# Fitting an antibody to a Streptomyces RidA family protein

How can an antibody cover a largely helical surface where charged side chains lie among hydrophobic patches and exposed backbone? This site on a Streptomyces RidA family protein poses that problem. Every structure and binding outcome here is computed rather than measured.

Target: MPLDAHGKLVGEGDAVRQARQVVANLEEQLRAVGSGLAHVVATDVYVVSTDPAALSAVWDVVESSGLSTGPHSSTLLGVACLGYTGQLVEITATAVVPEPS

Starting antibody Fv: VH: EVKLEESGGGLVQPGGSMKLSCVASRFPFSYFMMNWVRQSPEKGLEWVAQIRPKASSYATHYAESVKGRFTISRDDSKSSVYLQMNNLRAEDTGIYYCTGFTYDNWGQGTLVTVSA VL: DIVMTQAAPSVPVTPGESVSISCRSSKSLPERFLGIKLYWFLQRPGQSPQLLIYRAVYLHSGVPDRFSGSGSGTAFTLRISRVEAEDVGVYYCMQAEELPRTFGAGTKLELK

Predicted starting complex, target first:
Amino acid sequence: MPLDAHGKLVGEGDAVRQARQVVANLEEQLRAVGSGLAHVVATDVYVVSTDPAALSAVWDVVESSGLSTGPHSSTLLGVACLGYTGQLVEITATAVVPEPS
Amino acid sequence: EVKLEESGGGLVQPGGSMKLSCVASRFPFSYFMMNWVRQSPEKGLEWVAQIRPKASSYATHYAESVKGRFTISRDDSKSSVYLQMNNLRAEDTGIYYCTGFTYDNWGQGTLVTVSA
Amino acid sequence: DIVMTQAAPSVPVTPGESVSISCRSSKSLPERFLGIKLYWFLQRPGQSPQLLIYRAVYLHSGVPDRFSGSGSGTAFTLRISRVEAEDVGVYYCMQAEELPRTFGAGTKLELK
């Protein structure tokens, strides 16, 4: 979700700004459950758009982040809408939770 | 509106050292890679170095012309990226910009002059 | 290293004219997922570079649609239709296919 620490949508009308926030939030969610980007085996990137320009811009955000670390399966889709009013970007990840050491 | 602000430039003698800083704001800095790019009349725009985020083990890359002399680093708690420049030469003279991860955001630049 | 060449160091133009700026790479830039990693920047006098075109063909947010990018392989073109006075400055291409990132030497757009 492209929400800030106060639960407000970041970057209304701005997919790149939303993508930056979604990357940050995803890493925090992985860490909170005892995982991390190094344990990700698959990602799905959703962009509310039919325009390849918007998909490319969001993908460049992903490539500049820790989500580009190591090989794993990635899917990038243009979609008609997402679940929150004004939401343009979502990233989900499937990750292994390592055993406590 | 991402904001990047470079500082630390000035006049330095050949063989000297200097450390540049860039403070980033209005985006989640610690999750993204950062670059230094310099500009001079002789060589134009020249990519200098990049540093990846913590999740990528802070991996660094350097232009061949600066490898071994320059060190890029970051402090995520201060939303800052640094460039330590050692053994400076006249050809290192230029305006140094910090740039965002997709080159869509640039600071105003800081001037480094290497002269006797 | 991939060498980026902008053969014209300057292009004089009258406001209202259309102009094309060329950029060549020393080796073919491949079609990648979502496009070719080729970028165009404008540097106005006294300012930092600003992104105009990403992935060879896409307009960066806020860039007027009188700018367009095209090309593939080793040859790329930035086109400006109906040039305005605010378009004066130096235009740079850059490849991001590999490290080191490399720029063309720039093409200065000047009013006649």

Numbering is sequential along each chain. Each round mutates the incumbent, the best design so far, and only improvements carry forward.

## Round 1: arginine in place of light-chain Phe33

Problem: Does this CDR-L1 mutation improve binding?

Solution: No, it is predicted to be roughly neutral. Arginine lies against target Trp59 and Leu76, as phenylalanine does, and adds a hydrogen bond to the target's Ser74 backbone. This patch apparently does not require an aromatic partner.

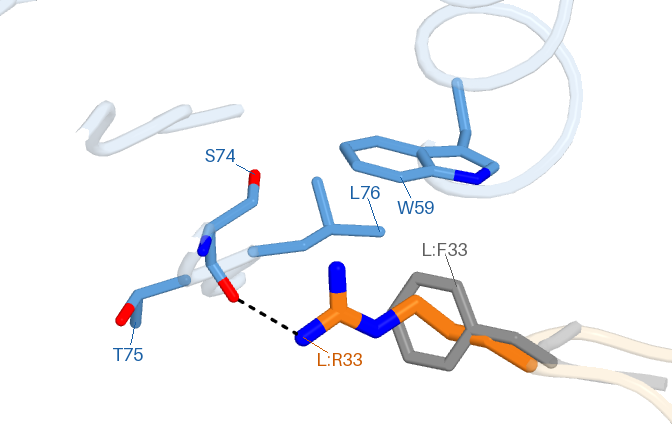
Arginine (orange) in place of light-chain Phe33 (gray), with target Trp59, Ser74 and Leu76 (blue). Throughout, dashed lines are the polar contacts of just the one model drawn; the description keeps to bonds found in a majority of the models.

## Round 2: valine in place of heavy-chain Ala55

Problem: Does this CDR-H2 mutation bring stronger binding than the incumbent's?

Solution: No, predicted binding weakens. Valine extends alanine's contact with target Leu37 to Ala38 and Gly66. However, heavy-chain Arg52 loses its hydrogen bond to the target's Glu63 backbone, and heavy-chain Pro53 leaves target Ser65. The added bulk may displace the loop.

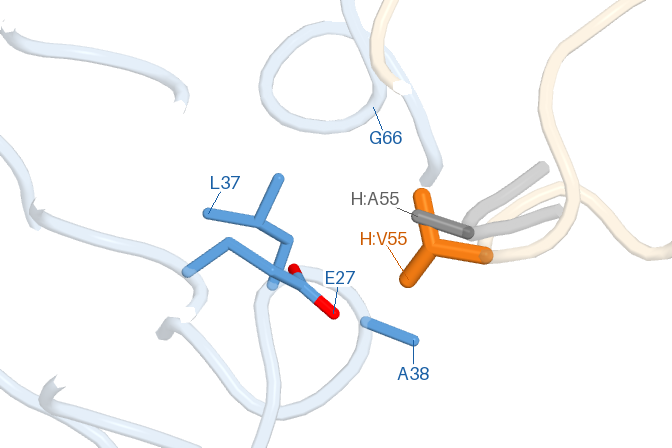
Valine in place of heavy-chain Ala55, with target Leu37, Ala38 and Gly66.

## Round 3: lysine in place of heavy-chain Arg52

Problem: Would this CDR-H2 variant be preferred over the incumbent?

Solution: No; neither is predicted to bind better. Arginine hydrogen-bonds to target Ser68 and the backbone of Glu63 and Ser65, while lysine keeps the charge but finds no lasting partner. Those bonds may offer little advantage over bonds to water.

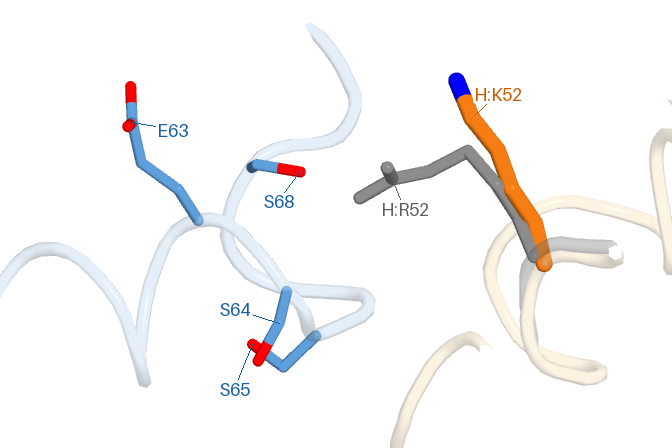
Lysine in place of heavy-chain Arg52, with target Glu63, Ser65 and Ser68.

## Round 4: leucine in place of light-chain Tyr58

Problem: Which binds more strongly, this CDR-L2 variant or the incumbent?

Solution: The incumbent, by a large predicted margin. Tyrosine spans target Pro52, Ala53 and Ser56; leucine reaches only Ala53. Light-chain Leu34 also loses its contact with target Leu55 and its backbone hydrogen bond to Ser56. The broad ring probably helps seat the light chain on this helix.

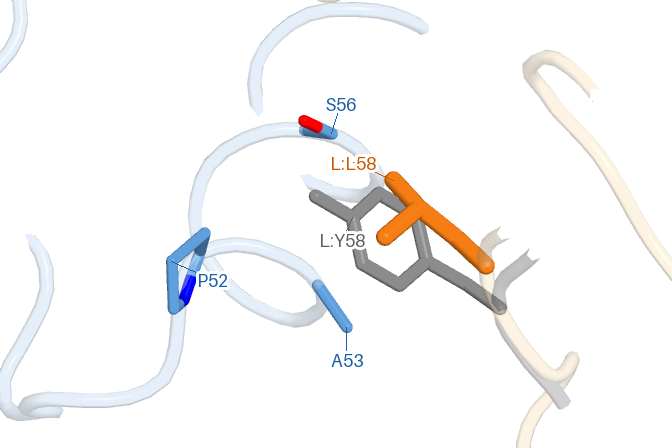
Leucine in place of light-chain Tyr58, with target Pro52, Ala53 and Ser56.

## Round 5: phenylalanine in place of light-chain Leu34

Problem: Is this CDR-L1 variant an improvement?

Solution: No, its computed binding is on par. The ring trades target Trp59 for Pro52, keeping contact with Leu55, Ser56 and Leu76 and the backbone hydrogen bond to Ser56. The hydrophobic exchange seems to balance out.

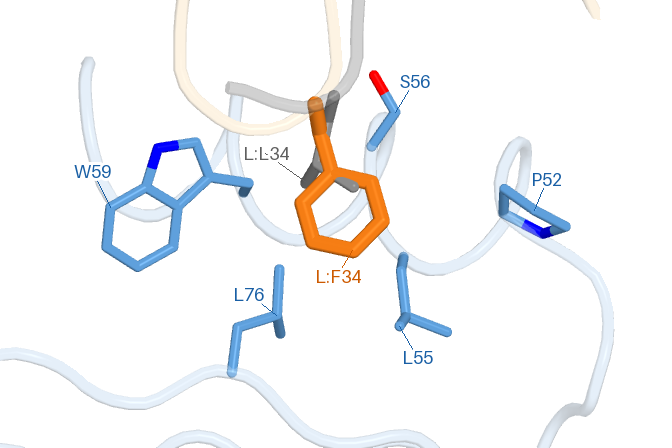
Phenylalanine in place of light-chain Leu34, with target Pro52, Ser56 and Trp59.

## Round 6: leucine in place of heavy-chain Ser56, aspartate in place of light-chain Tyr39

Problem: Is this pair expected to enhance or reduce affinity?

Solution: It is expected to do neither. In CDR-H2, leucine exchanges serine's hydrogen bond to target Thr69 for packing against Gly66 and Thr69. In CDR-L1, aspartate gives up tyrosine's hydrogen bond to target Asp60. Heavy-chain Arg52 loses its hydrogen bonds too. These polar contacts may be dispensable, or the new packing may compensate.

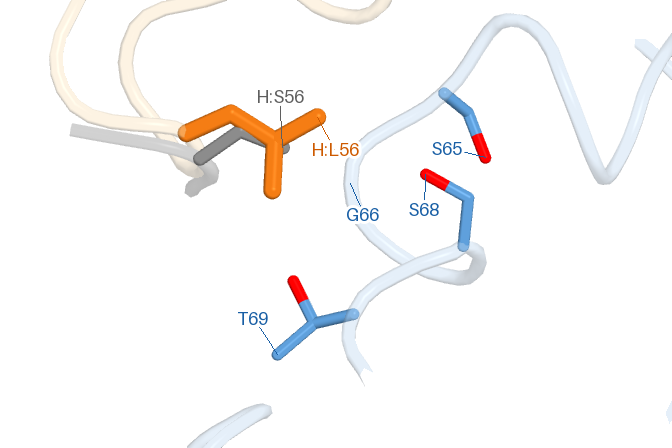
Leucine in place of heavy-chain Ser56, with target Gly66 and Thr69.

## Round 7: glycine in place of light-chain Leu34

Problem: Does this CDR-L1 mutation improve binding?

Solution: Yes, predicted binding improves, making this the incumbent. Leucine's packing against target Leu55, Ser56, Trp59 and Leu76 disappears, but the backbone hydrogen bond to Ser56 survives. Neighbouring light-chain Phe33 gains a backbone hydrogen bond to target Trp59. Glycine may let the loop settle in a way that leucine and phenylalanine hinder.

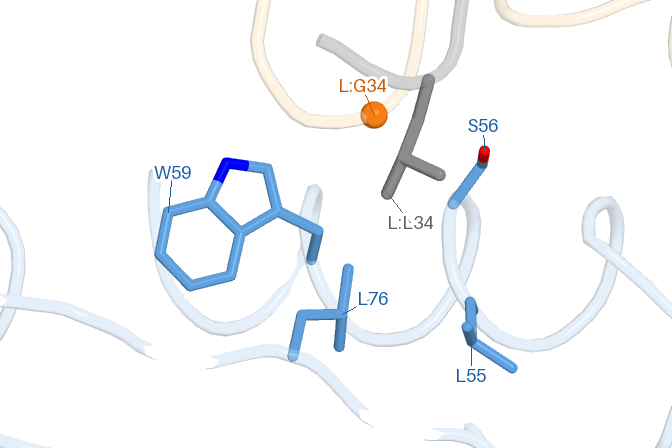
Glycine in place of light-chain Leu34, with target Leu55, Ser56, Trp59 and Leu76.

## Round 8: arginine in place of light-chain Tyr39

Problem: Does this CDR-L1 mutation bring stronger binding?

Solution: No; modelled binding matches the incumbent's. The hydrogen bond to target Asp60 becomes a salt bridge. The cost of stripping water from arginine may cancel the added attraction.

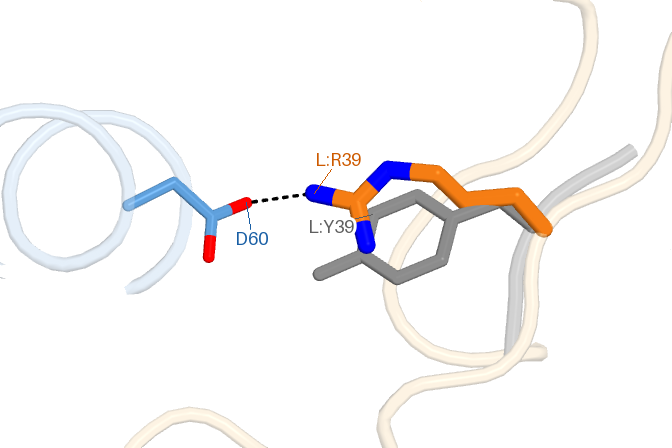
Arginine in place of light-chain Tyr39, with target Asp60.

## Round 9: leucines in place of heavy-chain Phe32 and Asn105

Problem: Would this variant be preferred over the incumbent?

Solution: No, the incumbent is predicted to bind far better. In CDR-H1, phenylalanine bridges target helices, touching Arg20, Val23, Val61, Ser64 and Ser65; leucine retains only Arg20 and Ser65. In CDR-H3, position 105 loses a glancing contact with target Arg20. The missing ring is the likelier cause, though neither mutation is tested alone.

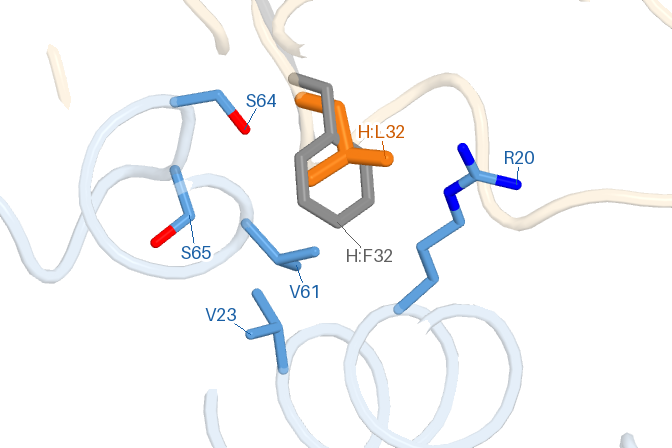
Leucine in place of heavy-chain Phe32, with target Arg20, Val23 and Val61.

## Round 10: valine in place of heavy-chain Pro53

Problem: Which binds more strongly, this CDR-H2 variant or the incumbent?

Solution: Neither; the predictions look equivalent. Proline rests on target Ser65, whereas valine only grazes Gly66, and heavy-chain Arg52 loses its hydrogen bond to the target's Ser65 backbone. Neither lost contact seems essential.

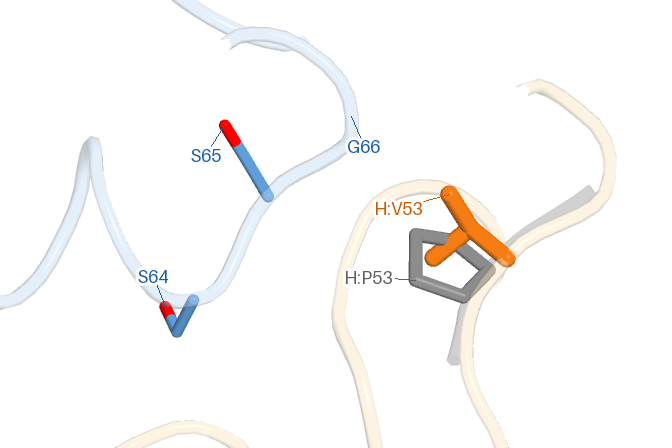
Valine in place of heavy-chain Pro53, with target Ser65 and Gly66.

## Round 11: asparagine in place of heavy-chain Pro53

Problem: Is this variant an improvement?

Solution: No, it is a predicted step backward. Asparagine leaves target Ser65 and merely brushes Glu27 and Gly66. Valine loses the same packing without penalty, so the contacts do not explain the decline.

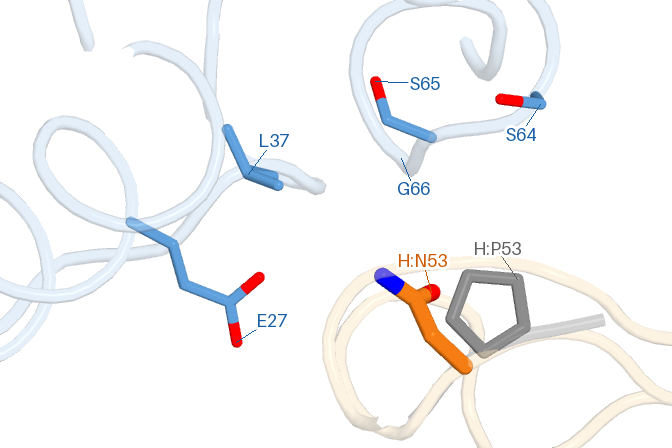
Asparagine in place of heavy-chain Pro53, with target Glu27, Ser65 and Gly66.

## Round 12: serine in place of heavy-chain Pro53

Problem: Is this mutation expected to enhance or reduce affinity?

Solution: Neither effect is expected. Serine also leaves target Ser65 and skims Gly66, while light-chain Phe33 gains contact with target Ser74. Since serine is tolerated, polarity alone seems unlikely to explain asparagine's penalty.

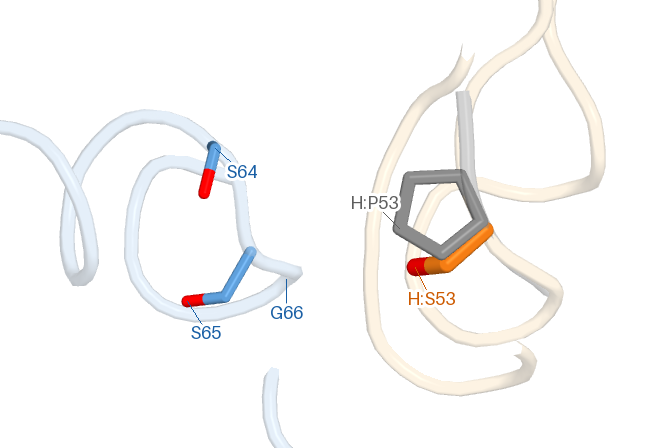
Serine in place of heavy-chain Pro53, with target Ser65 and Gly66.

## Round 13: glycine in place of heavy-chain Phe101

Problem: Does this CDR-H3 mutation improve binding?

Solution: Yes, computed binding improves, and the variant becomes the incumbent. The ring's packing against target Ser64 dwindles to a faint touch, and heavy-chain Pro53 leaves target Ser65, but heavy-chain Thr102 gains a hydrogen bond to target Arg20. Removing the ring may relieve crowding or free the loop.

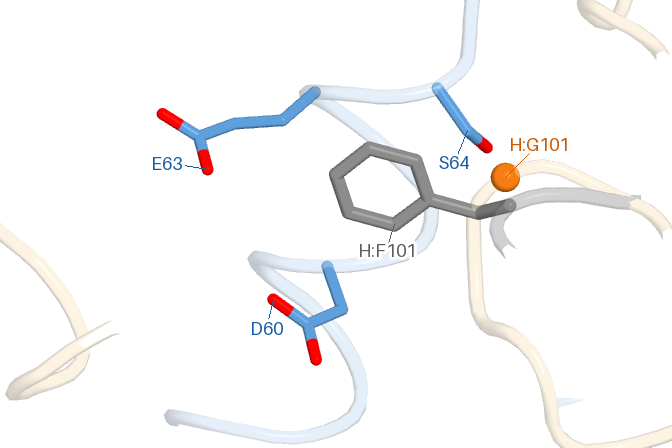
Glycine in place of heavy-chain Phe101, with target Asp60, Glu63 and Ser64.

## Round 14: valine in place of heavy-chain Tyr31, methionine in place of light-chain Phe33

Problem: Does this pair bring stronger binding than the incumbent's?

Solution: Yes, stronger binding is predicted, and both mutations carry forward. In CDR-H1, valine gives up tyrosine's packing and hydrogen bond with target Glu28, keeps Ala24 and Glu27, and gains hydrophobic Val23 and Leu37. Its backbone also hydrogen-bonds to that of target Gly66. Methionine preserves the contacts with target Trp59 and Leu76 but drops Thr75.

Heavy-chain Ala55 now reaches target Ala38 and Gly66, while heavy-chain Thr102 loses its bond to target Arg20. The heavy chain may sit more snugly, but neither mutation can be credited alone.

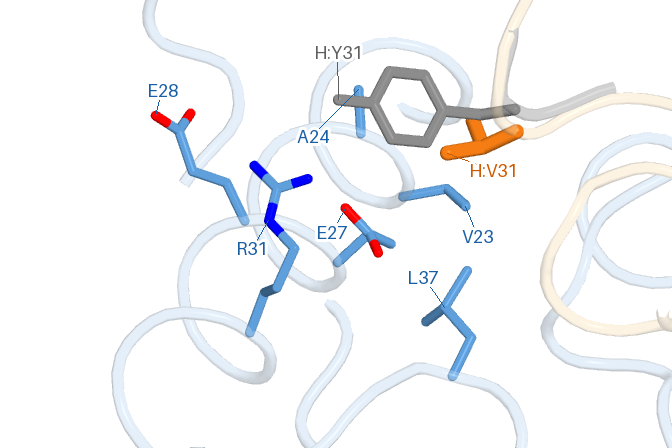
Valine in place of heavy-chain Tyr31, with target Val23, Glu28 and Leu37.

## Round 15: isoleucine in place of light-chain Leu29, lysine in place of light-chain Met33

Problem: Would this CDR-L1 variant be preferred over the incumbent?

Solution: No; neither is modelled to bind better. Position 29 makes no lasting target contact either way. Lysine keeps methionine's contacts with target Trp59 and Leu76 and adds hydrogen bonds to Ser74. As with arginine earlier, such bonding brings no evident benefit.

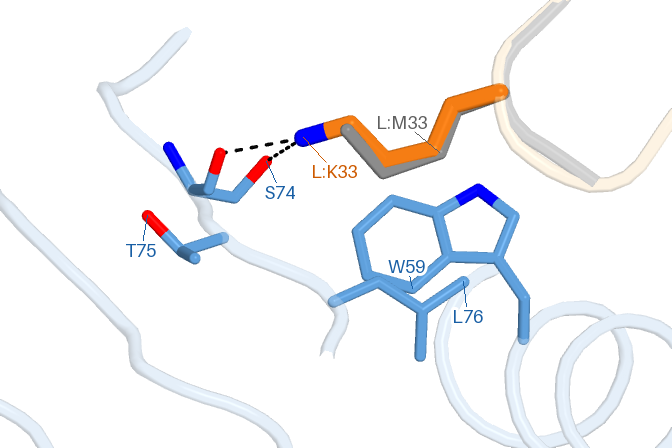
Lysine in place of light-chain Met33, with target Trp59, Ser74 and Leu76.

## Round 16: methionine in place of heavy-chain Ala55

Problem: Which binds more strongly, this CDR-H2 variant or the incumbent?

Solution: The incumbent, according to the prediction. Methionine keeps target Leu37 and reaches Glu27 but loses Ala38 and Gly66. Heavy-chain Val31 also parts from target Leu37. Together with valine's result at position 55, this suggests that room here is limited.

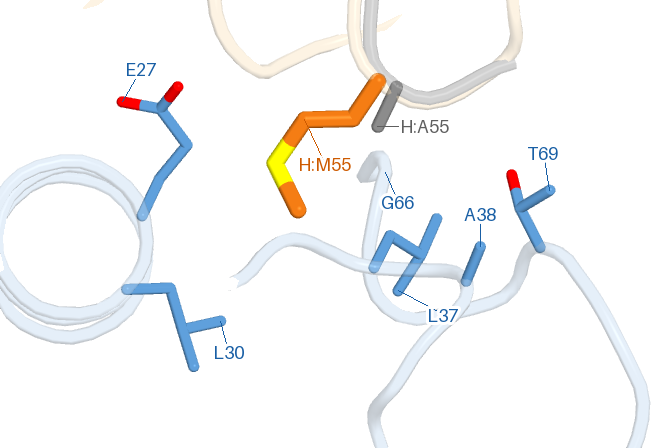
Methionine in place of heavy-chain Ala55, with target Glu27, Leu37, Ala38 and Gly66.

## What does this target want from a binder?

The best design, from round 14, is predicted to bind far better than the start. It carries heavy-chain Val31 and Gly101 with light-chain Met33 and Gly34.

Final sequence: VH: EVKLEESGGGLVQPGGSMKLSCVASRFPFSVFMMNWVRQSPEKGLEWVAQIRPKASSYATHYAESVKGRFTISRDDSKSSVYLQMNNLRAEDTGIYYCTGGTYDNWGQGTLVTVSA VL: DIVMTQAAPSVPVTPGESVSISCRSSKSLPERMGGIKLYWFLQRPGQSPQLLIYRAVYLHSGVPDRFSGSGSGTAFTLRISRVEAEDVGVYYCMQAEELPRTFGAGTKLELK

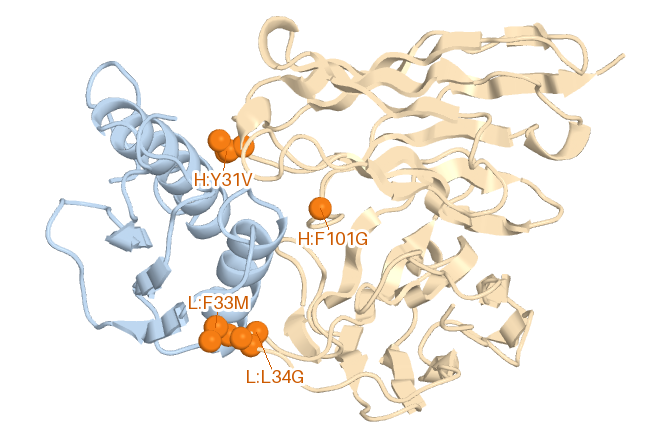
The final complex, with the target pale blue, the binder pale orange and side chains that differ from the start as orange spheres.

The predictions favor aromatic anchors: light-chain Tyr58 across target Pro52, Ala53 and Ser56, and probably heavy-chain Phe32 against target Val23 and Val61. Salt bridges persist, though untested, from light-chain Lys37 and Arg55 to the target's acidic Asp60 and Glu63 patch, and from heavy-chain Asp104 to target Arg20.

Around these, the predictions favor small side chains and backbone hydrogen bonds: glycine at light-chain 34 and heavy-chain 101, alanine at heavy-chain 55, and valine at heavy-chain 31 paired with methionine at light-chain 33. They argue against trimming the anchors, enlarging heavy-chain Ala55 or placing asparagine at heavy-chain 53, and show no reward for the added charges tried.